Designing a minibinder against a copper-binding protein

Our target is a copper-binding protein of the plastocyanin/azurin family, from Gammaproteobacteria.

Here is its sequence: MIRLKLSCQALLALSLVAIMTTATAGGGAVAQVEIIKFKFLPQVISIKAGQTVRWVNREKRQYHSVWFEQLGDPESDYLFPDDTYERSFDSVGEFPYRCGPHPEMTGIVRVE

The site is mostly loops, which supply R61, Q62, Y63, E75, S76, D77, Y78, F80, P101 and H102, while D83 and T84 lie in strands. It offers aromatic rings mixed with polar and charged groups.

We start from this helical binder of 68 residues: QSEEERKKRLLTLFFKESRALYRLLGVSDEVADDIISDMHREIRENLTPEEIERALEIVEEARRRAAQ

Its first helix faces the target with K8, R9, T12, F15, K16 and R19, and its second with D33, D34, I36, S37, D38 and H40. Each mutant is built on the incumbent, the best design so far, and compared with it. Every structure and outcome here comes from prediction, and nobody has measured binding.

We begin with S37F in the second helix, which is predicted to bind worse. The serine rests against target R61 and hydrogen bonds to its backbone. Phenylalanine reaches further, to target Q62, F80 and P81, but cannot make that bond, and the binder shifts. The extra contact apparently does not repay the loss.

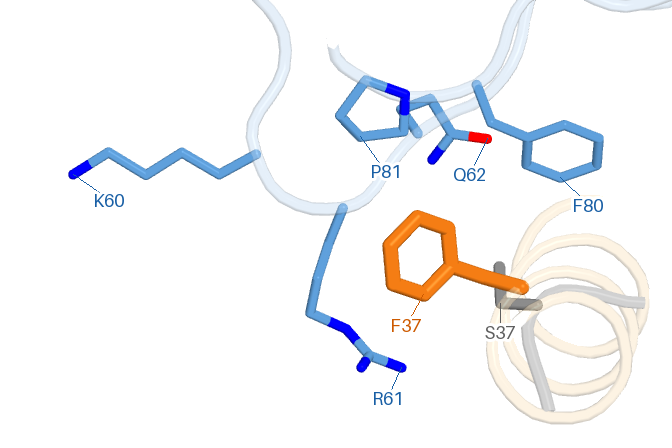
S37F beside target R61, Q62, F80 and P81, with the old side chain gray, the new one orange and target residues blue. Dashes in these pictures mark polar contacts in a single prediction; only those that persist from model to model count as bonds in the text.

With K8Y and F15M together in the first helix, the modelled interface deteriorates sharply. Tyrosine trades the lysine's packing on target D77 and D83 for a hydrogen bond to D83. Methionine keeps target F80 but loses Y78, as does binder T12, including its backbone hydrogen bond. Binder K16 gains bonds to the target backbone, yet the loosened hold on Y78 may matter more. We cannot separate the two changes.

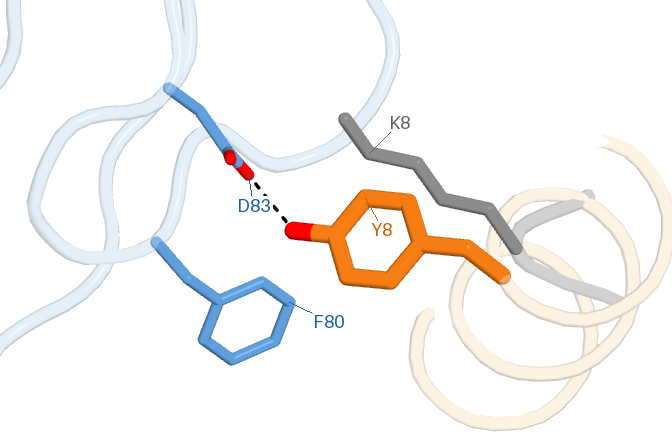
K8Y, shown with target F80 and D83.

The mutant combining K8I and H40E scores far below the incumbent. Before, the lysine touches target D77 and D83, and the histidine lies against F80. Afterwards, the binder has no reliable placement, so we have no new contacts to read. A carboxylate is plausibly a poor neighbour for F80, though either change could be responsible.

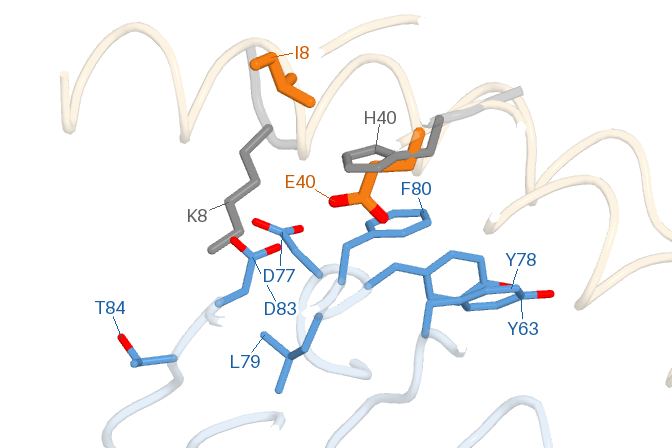
K8I and H40E laid onto the earlier pose, near target D77, Y78, F80 and D83.

F15Y alone leaves the predicted binding about the same. Tyrosine preserves the ring and its packing on target Y78 and F80, and binder D34 picks up a backbone hydrogen bond with target R61. The added hydroxyl seems tolerated, but we keep the starting design.

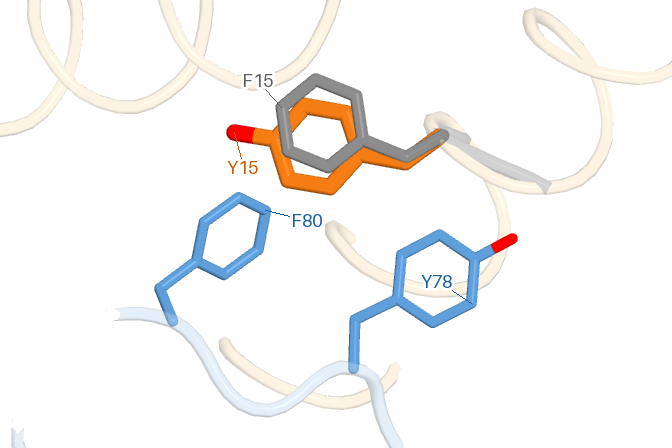
F15Y with target Y78 and F80.

Pair F15L with S37V, and the mutant underperforms in silico. Leucine still touches target Y78 and F80, although without an aromatic face. Valine packs against target R61 and Y63 but lacks the serine's bond to the R61 backbone. Both replacements of S37 thus lose that bond and do worse, a suggestive pattern, although here the leucine may contribute.

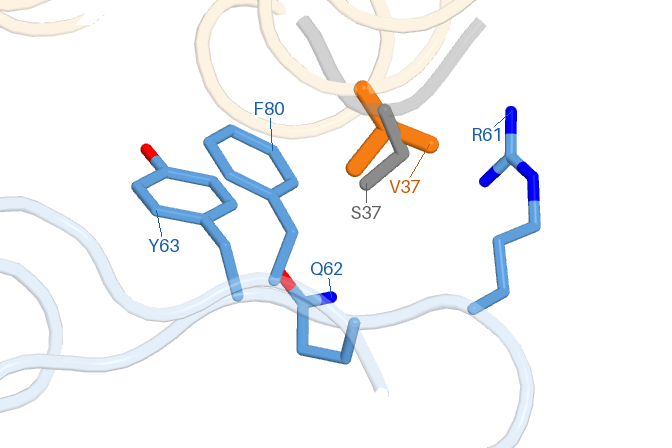
S37V among target R61, Q62, Y63 and F80.

Now to the binder's third helix, where E60K is predicted to bind better. Neither glutamate nor lysine has a lasting contact with the target, so contacts do not explain the gain. Reversing the charge might suit the acidic part of the site, or the binder's own fold. E60K is carried forward in the new incumbent.

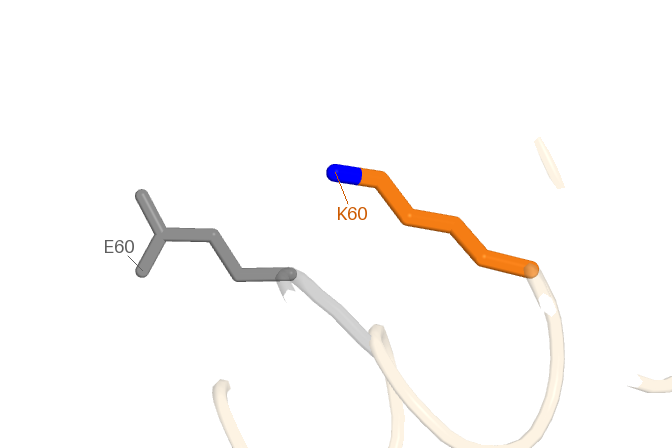
E60K on the binder, with no target residue close enough to draw.

K8H with I36K scores far below this incumbent, and the model cannot settle on a bound arrangement. Binder K8 by now only grazes target D77 and D83, whereas I36 sits against Y63 and F80. Forcing a charge between those rings is the likelier problem, though the pair does not isolate it.

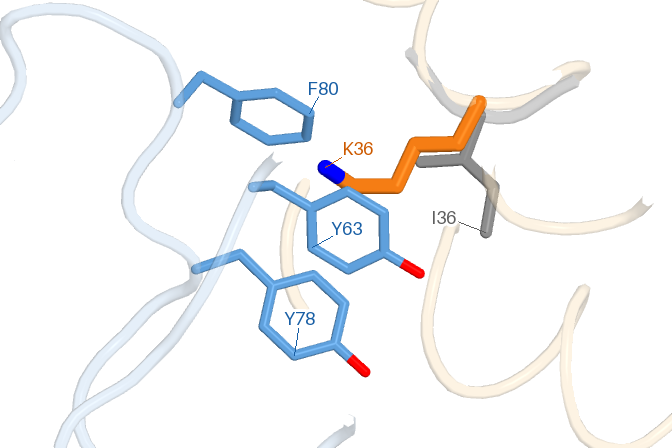
I36K laid onto the earlier pose, with target Y63, Y78 and F80.

For K8A, the modelled interface holds level. The lysine's faint contact with target D77 and D83 shrinks to a brush with D77. Since we can remove most of the side chain at no apparent cost, it probably contributes little. The incumbent stays.

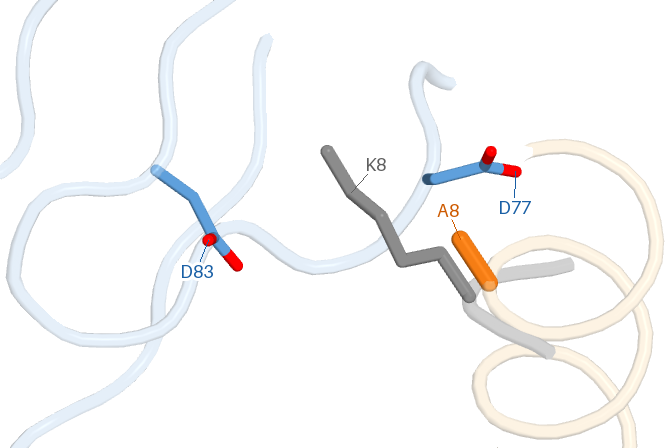
K8A near target D77 and D83.

I36H, on its own, underperforms in silico. Where isoleucine spans target Y63 and F80, histidine packs on Y63 and hydrogen bonds to it, but leaves F80. Binder D33 loses its hold on Y63, and R19 its bond to the backbone of target P101, while the first helix gains some packing. A polar ring here seems to upset its neighbours' bonds.

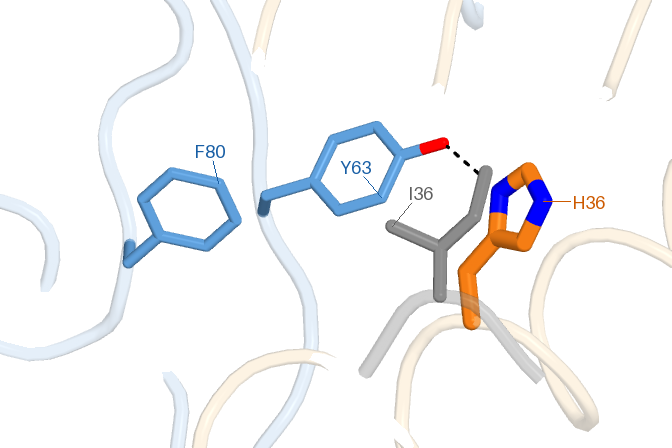
I36H with target Y63 and F80.

K8N scores about even with the incumbent. Asparagine just skims target D77, losing the lysine's marginal touch on D83, and the binder shifts. As with alanine, this suggests that position 8 needs no positive charge. The change is not kept.

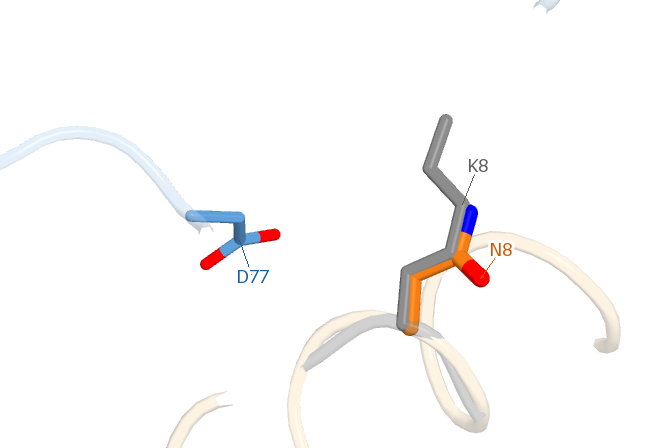
K8N beside target D77.

E53R, in the third helix, is predicted to bind about as well as the incumbent. Neither side chain holds a contact with the target, though binder R19 drops its bond to the P101 backbone. This is the same charge reversal as E60K, so added positive charge is evidently no general recipe. We leave it behind.

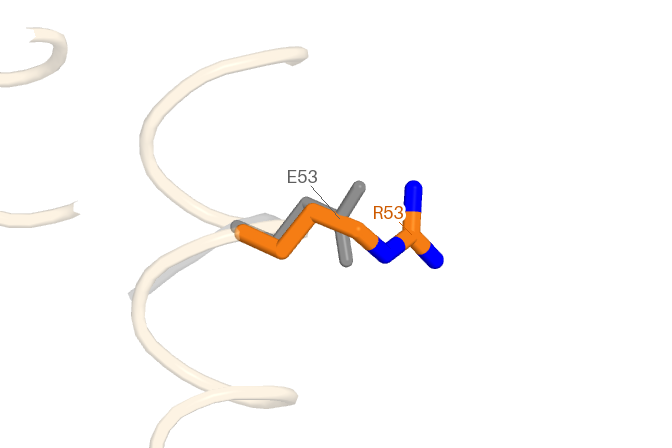
E53R on the binder, with no target residue within drawing range.

When R9Y and I36Y come together, the modelled interface deteriorates badly. At position 9, a salt bridge to target D77 becomes plain packing. At 36, tyrosine keeps no stable target contact, giving up both Y63 and F80. Binder R19 and S37 also lose their bonds to the target backbone, despite extra packing along the first helix. Tyrosine may be too bulky for the isoleucine's place, but the lost salt bridge could also count.

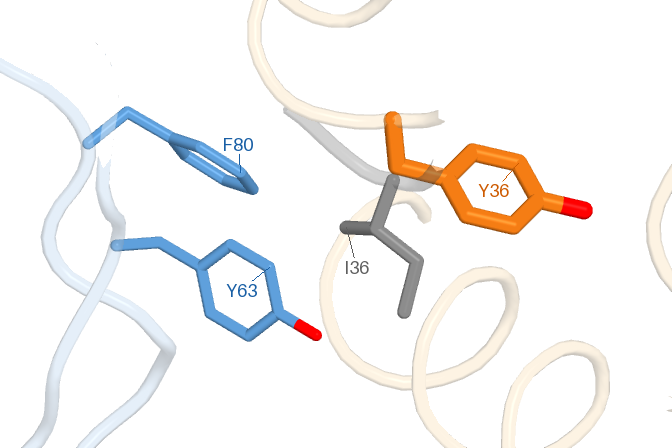
I36Y with target Y63 and F80.

The mutant with R19W and R44I is predicted to bind much worse. Binder R19 hydrogen bonds to target Y63 and the backbone of P101, and packs against that proline, while tryptophan merely leans on Y63. In the second helix, isoleucine erases the salt bridge from R44 to target D83, and binder R41 now lies near the like charge of target R61. Both arginines have polar roles that their replacements do not fill, so we cannot divide the cost.

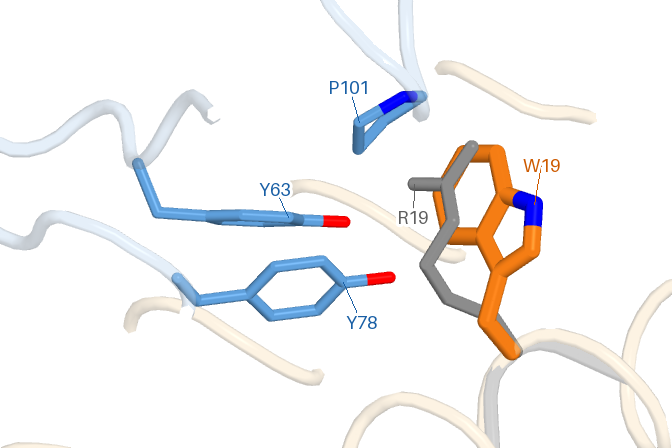
R19W near target Y63, Y78 and P101.

F15Y returns alongside E51Q, and the pair outperforms the incumbent in silico. Tyrosine packs on target Y78 and F80 just as phenylalanine does, and position 51, in the third helix, stays out of steady contact before and after. The contacts offer no explanation. F15Y alone was neutral, but that was before E60K, and E51Q has no separate test, so neither earns the credit. Both join E60K in the incumbent.

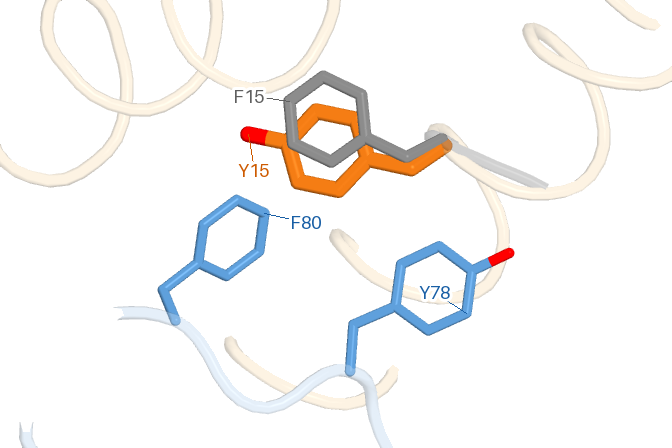
F15Y with target Y78 and F80.

D33Y scores below the new incumbent. The aspartate hydrogen bonds to target Q62, Y63 and H102. Tyrosine packs against those residues and bonds to the Y63 backbone instead. The binder shifts, R19 lets go of target P101, and S37 loses its bond to target R61. A compact carboxylate appears to fit this polar cluster better than a large ring.

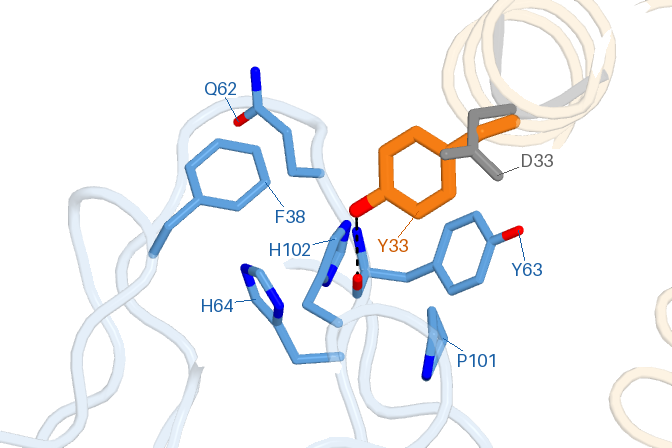
D33Y among target Q62, Y63, P101 and H102.

With D38G and E42V in the second helix, the modelled interface is essentially unchanged. Glycine gives up the salt bridge to target R61 and hardly reaches it, while position 42 has no regular target contact either way. Perhaps binder D34, which also pairs with R61 in the incumbent, is enough. Neither change is adopted.

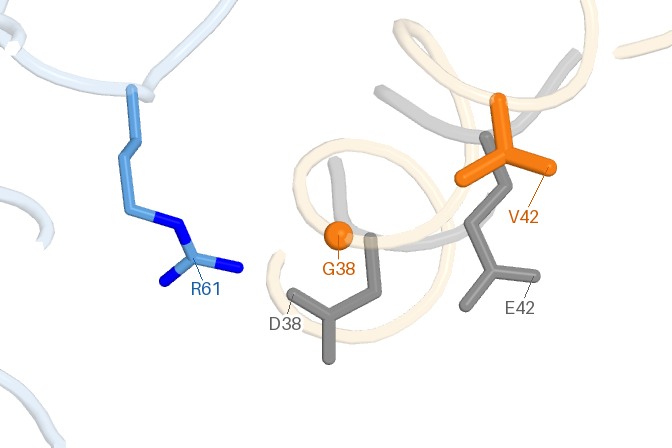
D38G and E42V, with target R61.

D34E with H40F underperforms by a wide margin in silico. The longer glutamate keeps the salt bridge to target R61 but loses the backbone hydrogen bond. Phenylalanine packs on target F80, as histidine does. These modest differences hardly account for so large a drop, and we cannot tell which change causes it.

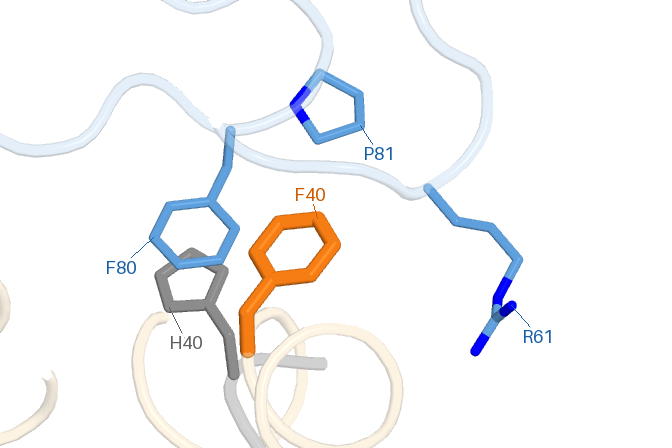
H40F near target R61, F80 and P81.

The best design overall, then, carries F15Y, E51Q and E60K. It is predicted to bind better than the starting design, and its modelled interface is confident.

Its sequence is: QSEEERKKRLLTLFYKESRALYRLLGVSDEVADDIISDMHREIRENLTPEQIERALEIVKEARRRAAQ

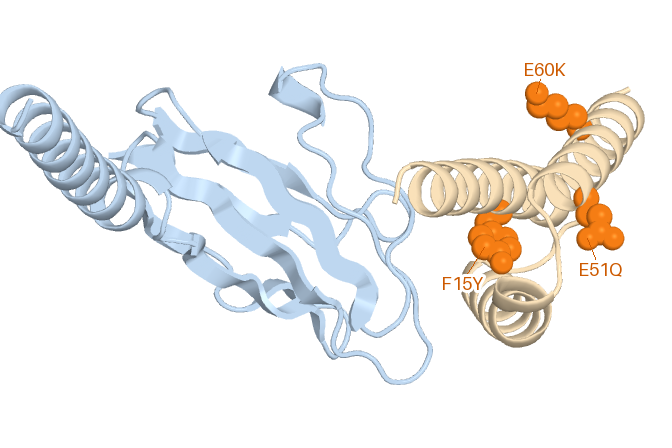
The final complex, with the target pale blue, the binder pale orange and the changed side chains as orange spheres.

So what does this target want? The predictions favor a snug nonpolar core against its Y63, Y78 and F80. On the binder, that means an aromatic ring at 15, phenylalanine or tyrosine, isoleucine at 36 and histidine at 40. Every mutant altering 36 or 40 does worse, although only I36H isolates the effect.

Around that core, they favor precisely placed polar groups: binder D33 for target Q62, Y63 and H102, a small hydroxyl at 37 for the R61 backbone, and, on evidence from paired changes, R19 for Y63 and P101 and D34 for R61. Binder T12 and K16 hold target Y78 and E75 in the model but were never varied. Position 8 accepts small neutral side chains, and the salt bridge from 38 looks dispensable.

The predictions argue against swapping these hydrogen bonds for bulky rings, and against putting charge into the core. The gains come with lysine at 60 and with glutamine at 51 paired with tyrosine at 15, so the binder's surface away from the contacts is worth exploring, even where the structures cannot tell us why.